Engineer: The target is the hemerythrin HHE cation binding domain-containing protein from Insolitispirillum peregrinum.

Target sequence: MPEEKISRLSDGVASFIRLEKQHQELLWLSGEVRLAACDAEEHRFQTHIRDLLRGVRAHFAEEEYVLRLWLDLDLLKGHAQEHRDLLTILQDSIEAAQRTALSWGVRVKVTEVIEHLLLREITEDDPHILDLARKVVDLGR

Starting binder sequence: MDEFLDRAFDRVYDMADRVERRTGDPRITRETRRLLSEGLDLYLDFYERAASSSSGRLSPRDRREVARRLGRVYRRLRRLLREARR

In silico complex, binder last:
Amino acid sequence: MPEEKISRLSDGVASFIRLEKQHQELLWLSGEVRLAACDAEEHRFQTHIRDLLRGVRAHFAEEEYVLRLWLDLDLLKGHAQEHRDLLTILQDSIEAAQRTALSWGVRVKVTEVIEHLLLREITEDDPHILDLARKVVDLGR
Amino acid sequence: MDEFLDRAFDRVYDMADRVERRTGDPRITRETRRLLSEGLDLYLDFYERAASSSSGRLSPRDRREVARRLGRVYRRLRRLLREARR
């Protein structure tokens, strides 16, 4: 097997491990946002919710890059559109949650919506498509 | 907060969750998430109205508007649920 193909397969496996670690970090962070809102801790809330948006953007971008190496473009385009739509909702929800006029009870409700959307994407939609890509990588080994 | 408003939004949230659990069609998923976002925007808008009032509660007129607008979002989601089950 050519050295370049071996290097790409090794990079692919490392990328899947990194993506999986990112899933756990995002789930943890979304929980921390909710806890900060429940504790009415403004500084923690603002810090964690900003980190969450940044992390989701970075994760989706990296996931799409990795998937582009292994999956059919039509399948990838559909998934990438779902990511863009979700990011729009998340960004709008986070901006809404940052407004100072909102009570902490409302901010908790907003973070519950955010957590719901992320949990579904990270535990259902992303693992499914990553499993397909992982099978392609495994077959090339 | 306003119990009527909270219940109206919770119905939207629960229905959106049900649609997403039933569908593998990305078109239905996209519309469901858009409707959930619309519902959240409406919820926040009415919340701000209630918070700006002297009572901290929605007026009877605003409660009727909540029922109308969030009810419409709910019914559109319910229609998607029926489509997802086919």

Analyst: Every structure and binding outcome here is computed by a prediction model, and none is measured in an assay.

Engineer: True or false: changing the binder's Asp6 to Lys, Asp10 to Glu, Pro26 to Tyr and Glu48 to Trp alters binding very little.

Analyst: False; predicted binding deteriorates sharply. In the starting binder, Asp6 and Asp10 on helix 1 respectively graze and form a salt bridge with target Lys109. On helix 2, Pro26 has no stable contact and Glu48 pairs with target Arg99. The mutant cannot be placed reliably. Adding positive charge near Lys109 or losing the Arg99 pairing could hurt, but the causes are inseparable.

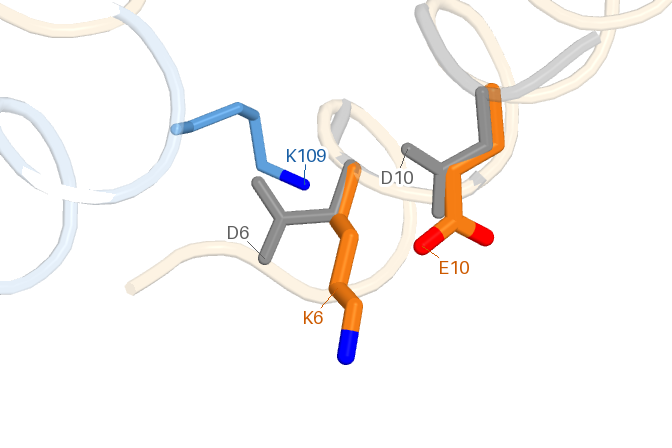
Asp6 to Lys and Asp10 to Glu, overlaid on the earlier pose near target Lys109, with old side chains gray, new ones orange and target residues blue. Throughout, dashed lines are the polar contacts of just the one model drawn; the text counts only contacts that most of the models share.

Engineer: Can the Arg33 to Leu mutant out-bind the current lead, our starting design?

Analyst: No, they roughly tie in the predictions. Binder Arg33, on helix 2, rests against target Leu117 and forms salt bridges with Glu121 and Asp125. Leucine keeps only the Leu117 contact, suggesting that those charge pairs add little net benefit. Arg33 stays.

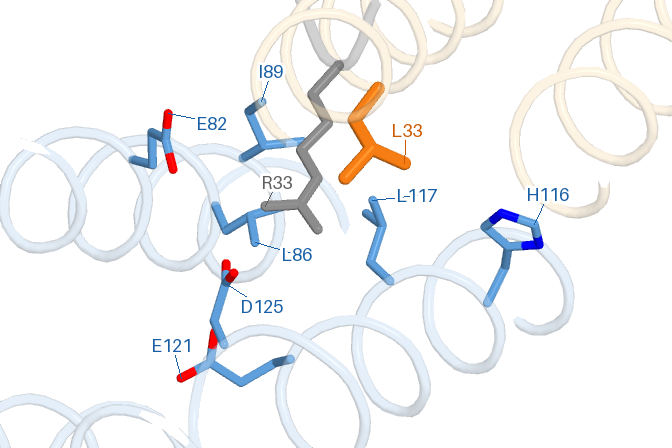
Arg33 to Leu, with target Leu117, Glu121 and Asp125.

Engineer: Is binding impaired by Leu40 to Glu?

Analyst: Yes, it is predicted to be impaired. Binder Leu40, on helix 2, lies against target Val113, and with glutamate the docking becomes uncertain. A carboxylate probably pays too much to shed water against this nonpolar surface.

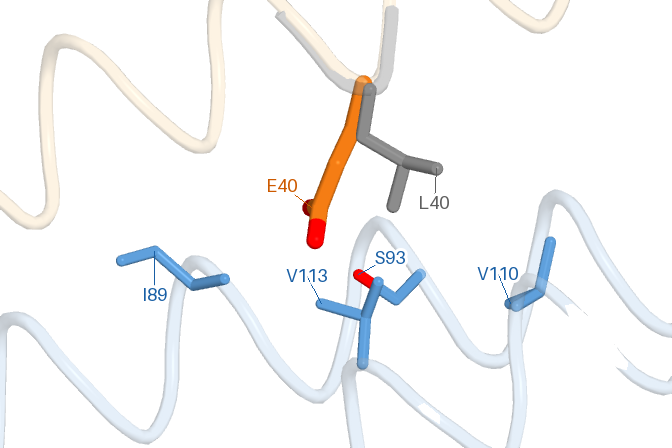
Leu40 to Glu, overlaid on the earlier pose near target Val110 and Val113.

Engineer: What is your verdict on Leu36 to Ile: a help, a hindrance, or neither?

Analyst: A hindrance, the model predicts. Binder Leu36, a helical turn before Leu40, nestles against target Val113 and Leu117. The isoleucine mutant has no dependable binding position. Both residues are hydrophobic, but isoleucine branches closer to the backbone, so shape seems to matter.

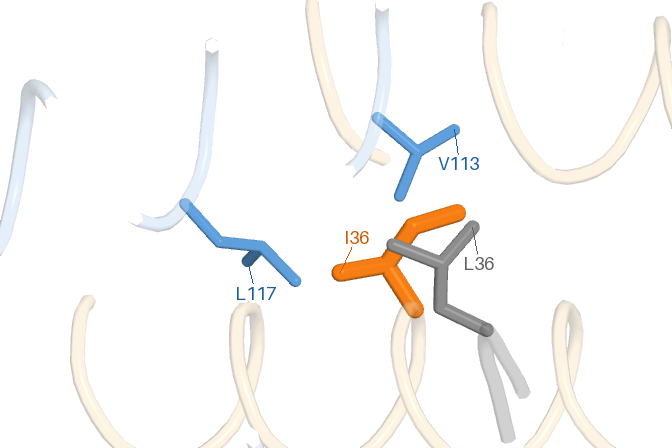
Leu36 to Ile, with target Val113 and Leu117.

Engineer: True or false: Asp6 to Glu, Tyr13 to Lys, Arg30 to Gln and Tyr47 to Leu together leave binding much the same.

Analyst: False; computed binding is far weaker. Besides altering binder Asp6, this removes helix 1's Tyr13 ring from target Val113 and His116. On helix 2, Arg30 loses the charge that pairs with target Asp85, and Tyr47 loses the side chain that covers Leu102 and Val106 and hydrogen-bonds to Ser103. No trustworthy complex emerges, and any of these changes could contribute.

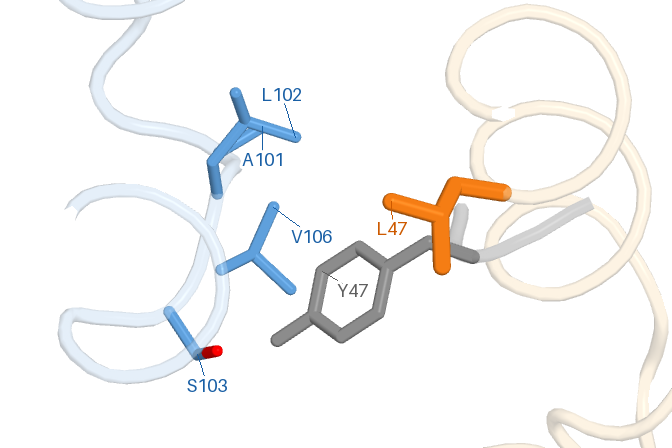
Tyr47 to Leu, with target Leu102, Ser103 and Val106.

Engineer: Can a mutant with Glu20 to Tyr, Pro26 to Lys, Leu36 to Val and Glu48 to Phe beat the current lead?

Analyst: No, it falls short in the predictions, and its placement is unclear. Binder Glu20, on helix 1, originally hydrogen-bonds to target His116 and leans on Arg120, while Pro26 has no firm partner. Phenylalanine cannot replace Glu48's salt bridge, and valine branches like the earlier isoleucine. Leu36 to Val is therefore a suspect, though it is not isolated.

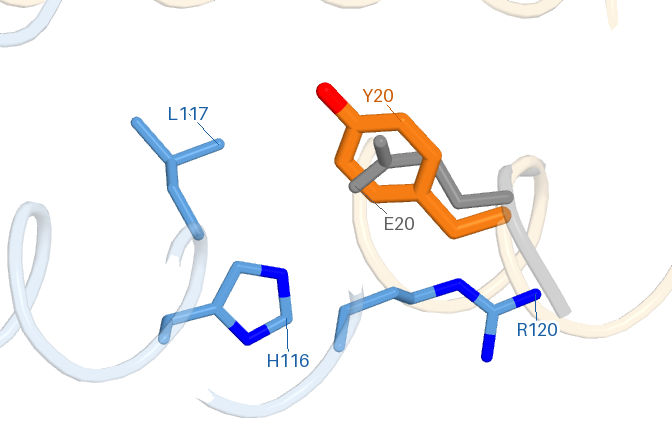
Glu20 to Tyr, overlaid on the earlier pose near target His116, Leu117 and Arg120.

Engineer: Does binding suffer with Tyr13 to Ser, Arg34 to Phe, Leu40 to His and Leu44 to Met?

Analyst: Yes, severely, according to the model, which cannot settle on a complex. Binder Tyr13 and Leu40 both cover target Val113 in the current lead. On helix 2, Leu44 meets target Leu102 and Arg34 makes no lasting contact. Small serine and polar histidine plausibly cover Val113 poorly, but the blame cannot be divided.

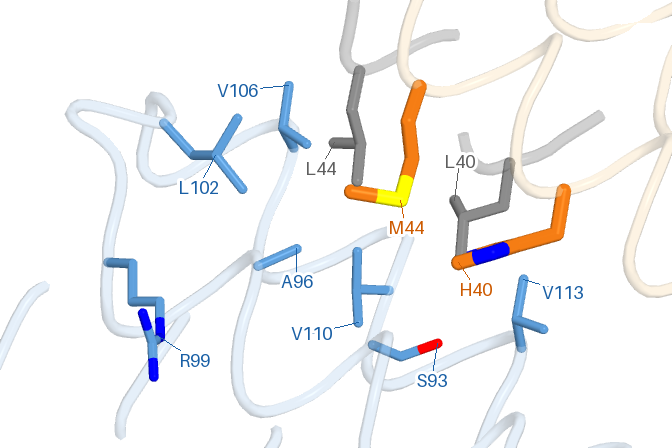
Leu44 to Met and Leu40 to His, with target Leu102, Val110 and Val113.

Engineer: How would you judge Glu20 to Met, Arg33 to Trp, Leu40 to Gln and Glu48 to Met: help, hindrance, or neither?

Analyst: A major predicted hindrance, leaving the docking unresolved. The binder gives up the groups that bond with target His116, Glu121, Asp125 and Arg99. It also puts another polar residue at position 40, beside target Val113, which may be part of the trouble.

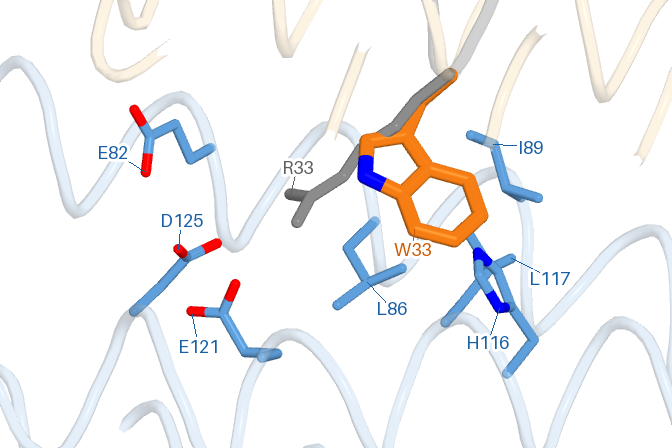
Arg33 to Trp, overlaid on the earlier pose near target Leu117, Glu121 and Asp125.

Engineer: True or false: Pro26 to Arg makes little difference to binding.

Analyst: False; predicted binding improves. Binder Pro26, early in helix 2, has no consistent partner, whereas arginine forms salt bridges with target Glu82 and Asp125 and lies against the latter. Its long, positive side chain appears to suit this acidic patch. Lysine here came with other mutations, so it offers no fair comparison. The Arg26 mutant becomes the current lead.

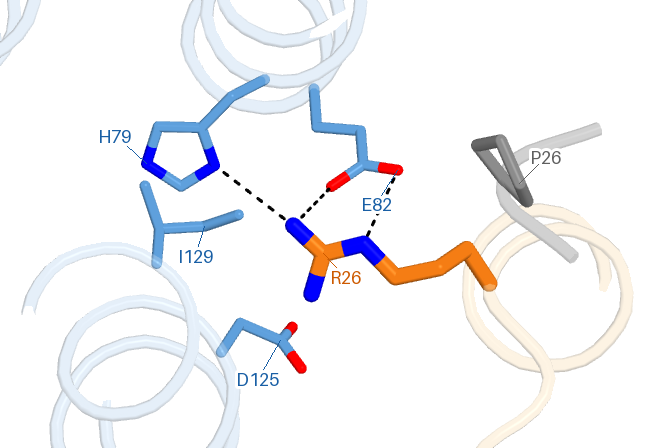
Pro26 to Arg, with target Glu82 and Asp125.

Engineer: Can Asp6 to Trp outdo that design?

Analyst: No, it falls far short in modelled binding, with no convincing placement. Binder Asp6 only brushes target Lys109, so the contacts do not explain a loss this large. The bulky ring or the missing negative charge might be responsible.

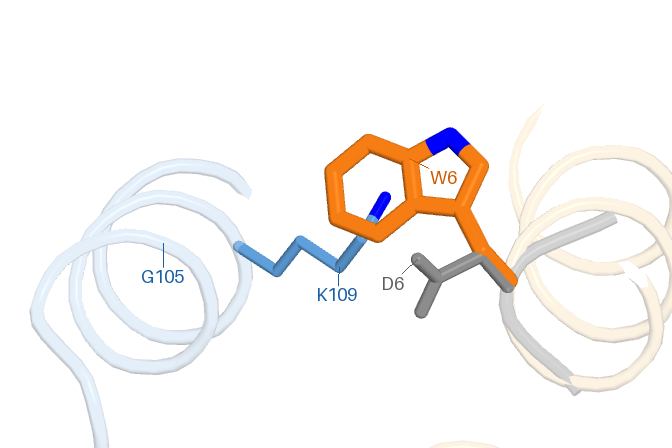
Asp6 to Trp, overlaid on the earlier pose near target Gly105 and Lys109.

Engineer: Is binding weakened by Thr29 to Asp?

Analyst: No, it is predicted to be preserved. Binder Thr29, on helix 2, skims target Arg120, and aspartate makes a salt bridge with it. Meanwhile, binder Arg33 loses its pairing with target Glu121, and binder Tyr47 loses a hydrogen bond to target Ser103. The gain and losses may cancel, and Asp29 is not kept.

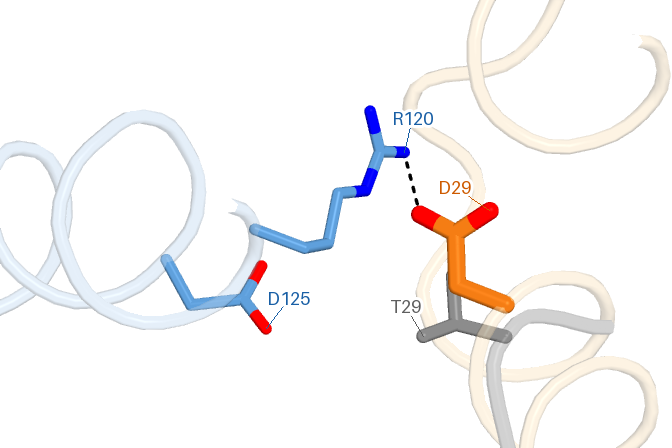
Thr29 to Asp, with target Arg120 and Asp125.

Engineer: And your verdict on Asp6 to Gln: helpful, harmful, or neither?

Analyst: Harmful to computed binding. Glutamine grazes target Lys109 just as aspartate does, but binder Tyr43 slips off Lys109 and binder Arg26 loses target Asp125. Negative charge near the lysine may help position the binder. That would fit the lysine and tryptophan results, while glutamate's failure came alongside other mutations.

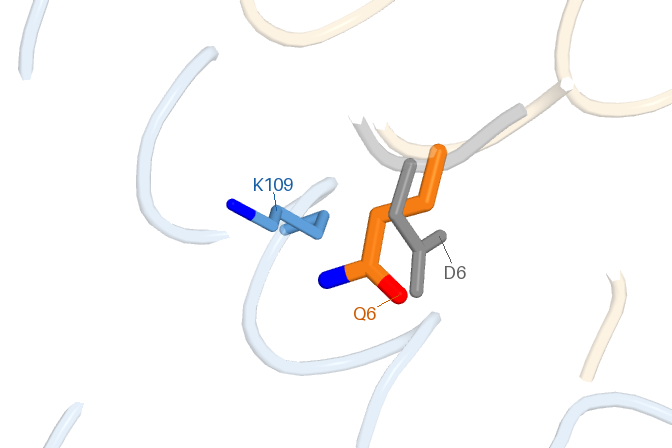
Asp6 to Gln, with target Lys109.

Engineer: True or false: Asp17 to Leu, Glu20 to Asp, Leu36 to Gly and Glu48 to Met hardly affect binding.

Analyst: False; expected binding drops steeply, and the model cannot place the binder with any certainty. In the current lead, helix 1's Asp17 and Glu20 touch target His116, Leu36 meets target Val113, and Glu48 pairs with target Arg99. Glycine removes a hydrophobic side chain and tends to destabilize helices, making it a plausible but unproven culprit.

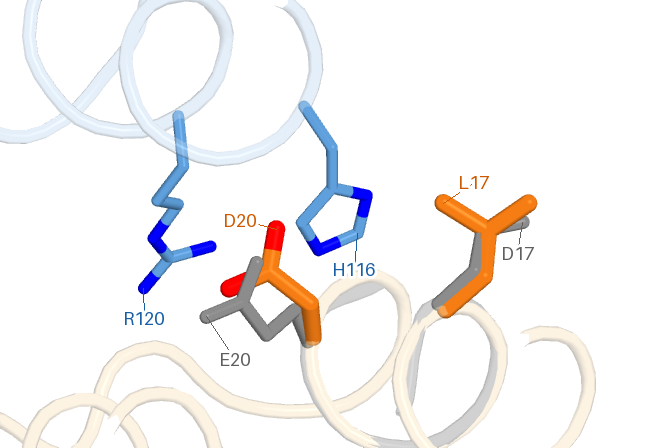
Glu20 to Asp and Asp17 to Leu, overlaid on the earlier pose near target His116 and Arg120.

Engineer: Can the Tyr43 to Ile mutant bind better than the current lead?

Analyst: No, its predicted binding is weaker and its position doubtful. Binder Tyr43, on helix 2, spans target Val106 and Lys109. Isoleucine is hydrophobic too, but probably lacks the reach and flat face to cover both.

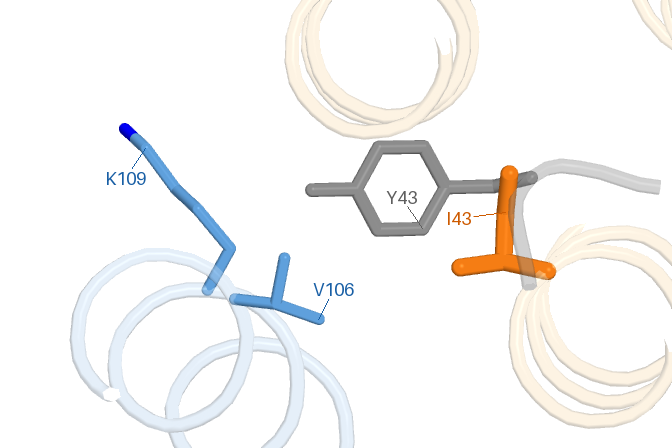
Tyr43 to Ile, with target Val106 and Lys109.

Engineer: Does Asp10 to Gln impair binding?

Analyst: Yes, in the model it does. Binder Asp10's salt bridge with target Lys109 becomes a hydrogen bond, and binder Arg26 again parts from target Asp125. A neutral amide seems an incomplete substitute for the charge.

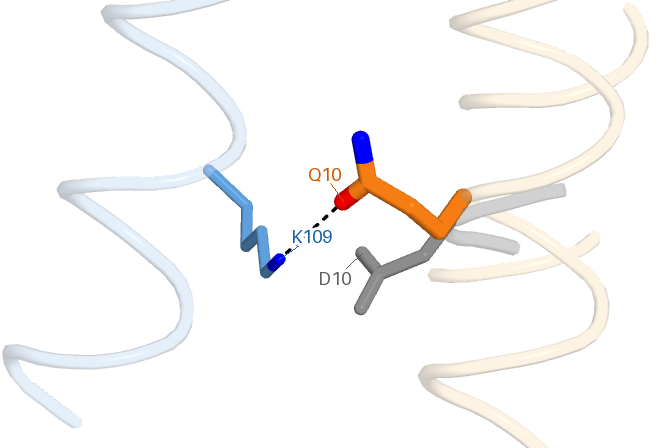
Asp10 to Gln, with target Lys109.

Engineer: Are Asp17 to Val, Glu20 to Tyr, Thr29 to Ala and Arg49 to Lys a help, a hindrance, or neither?

Analyst: A large help to predicted binding, and all four pass into the current lead. Binder Val17 keeps aspartate's contact with target His116. Tyr20 gives up glutamate's hold on His116, lies against target Leu117 and Arg120, and retains a backbone hydrogen bond to Arg120. Ala29 still just skims Arg120, and position 49, on helix 2, remains without a steady partner. Binder Arg33 gains target Ile89 while losing Glu121 and Asp125, and binder Arg26 no longer rests against Asp125.

Better nonpolar coverage may explain the gain, but no mutation can take sole credit. Tyr20 also appeared in an earlier, weaker mutant, so its companions matter.

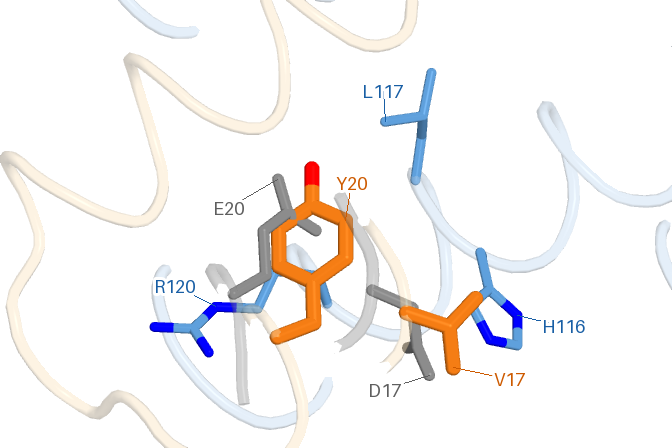
Glu20 to Tyr and Asp17 to Val, with target His116, Leu117 and Arg120.

Engineer: True or false: Phe9 to Gln, Asp10 to Gln, Arg30 to Asn and Arg33 to Tyr change binding very little.

Analyst: False; modelled binding is much worse, with no reliable docking. In the current lead, helix 1's Phe9 covers target Lys109 and Val113, and Asp10 pairs with Lys109. Binder Arg30 and Arg33 now both pair with target Glu82. Losing the ring and these charges is probably costly, though only Asp10 to Gln has been seen alone.

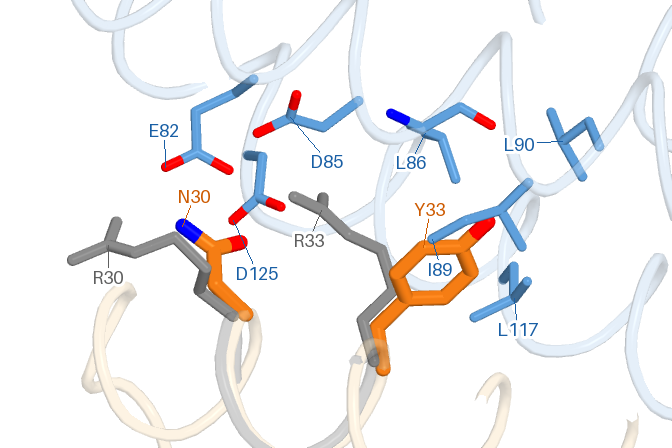
Arg33 to Tyr and Arg30 to Asn, overlaid on the earlier pose near target Glu82, Ile89 and Leu117.

Engineer: Can Tyr13 to Ile out-bind the current lead?

Analyst: Yes, it is predicted to, and it is kept. Binder Tyr13 lies against target Glu112 and Val113, whereas isoleucine meets Lys109 and Val113. Binder Tyr20 loses target Leu117, and binder Leu40 shifts off target Val113. A compact hydrophobic residue may fit more snugly here, consistent with lysine and serine appearing only in weaker mutants.

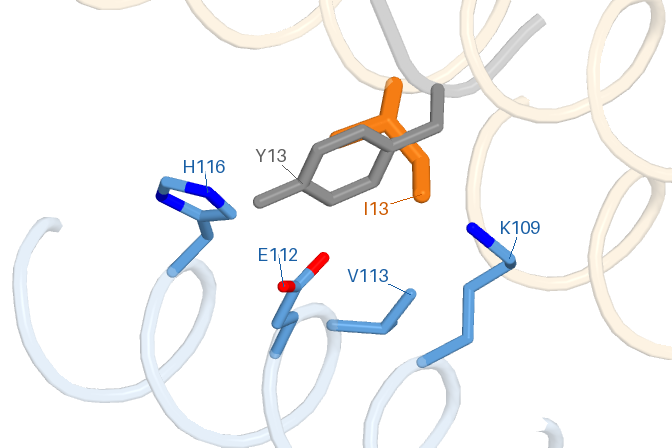
Tyr13 to Ile, with target Lys109, Glu112 and Val113.

Engineer: Which design comes out best overall?

Analyst: That last mutant, with a confidently modelled interface and far better predicted binding than the start. It carries Ile13, Val17, Tyr20, Arg26, Ala29 and Lys49.

Final binder sequence: MDEFLDRAFDRVIDMAVRVYRRTGDRRIARETRRLLSEGLDLYLDFYEKAASSSSGRLSPRDRREVARRLGRVYRRLRRLLREARR

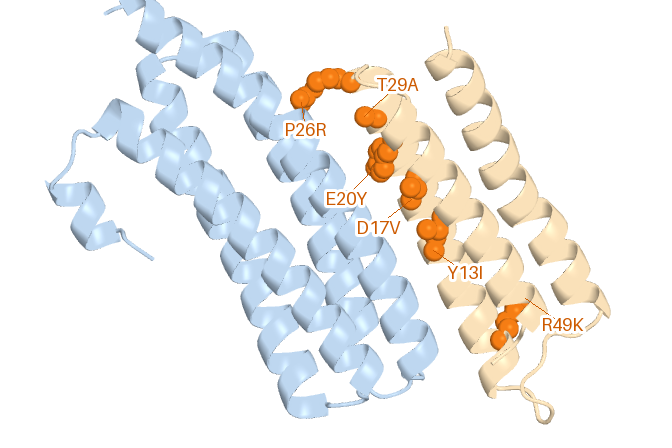
The final complex, with the target pale blue, the binder pale orange and side chains that differ from the start as orange spheres.

Engineer: What does this target want from a binder?

Analyst: The predictions favor hydrophobic coverage with matched charges around it. Binder Phe9, Ile13, Leu36 and Leu40 cover the target's Val110, Val113 and Leu117 surface. Tyr43, Leu44 and Tyr47 continue over target Val106 and Leu102, with Tyr47 hydrogen-bonding to the Ser103 backbone. Val17 and Tyr20, favored as part of a group, meet target His116 and Arg120.

For charge, they favor aspartates at binder positions 6 and 10 beside target Lys109, and arginine at 26 facing target Asp125. Binder Arg30 and Arg33 pair with target Glu82, and Glu48 with target Arg99, though their individual value is less certain.

They argue against polar residues at binder position 40, branching near the backbone at 36 or 43, and removing the acids beside Lys109. An added salt bridge does not guarantee a predicted gain, since contacts elsewhere can give way.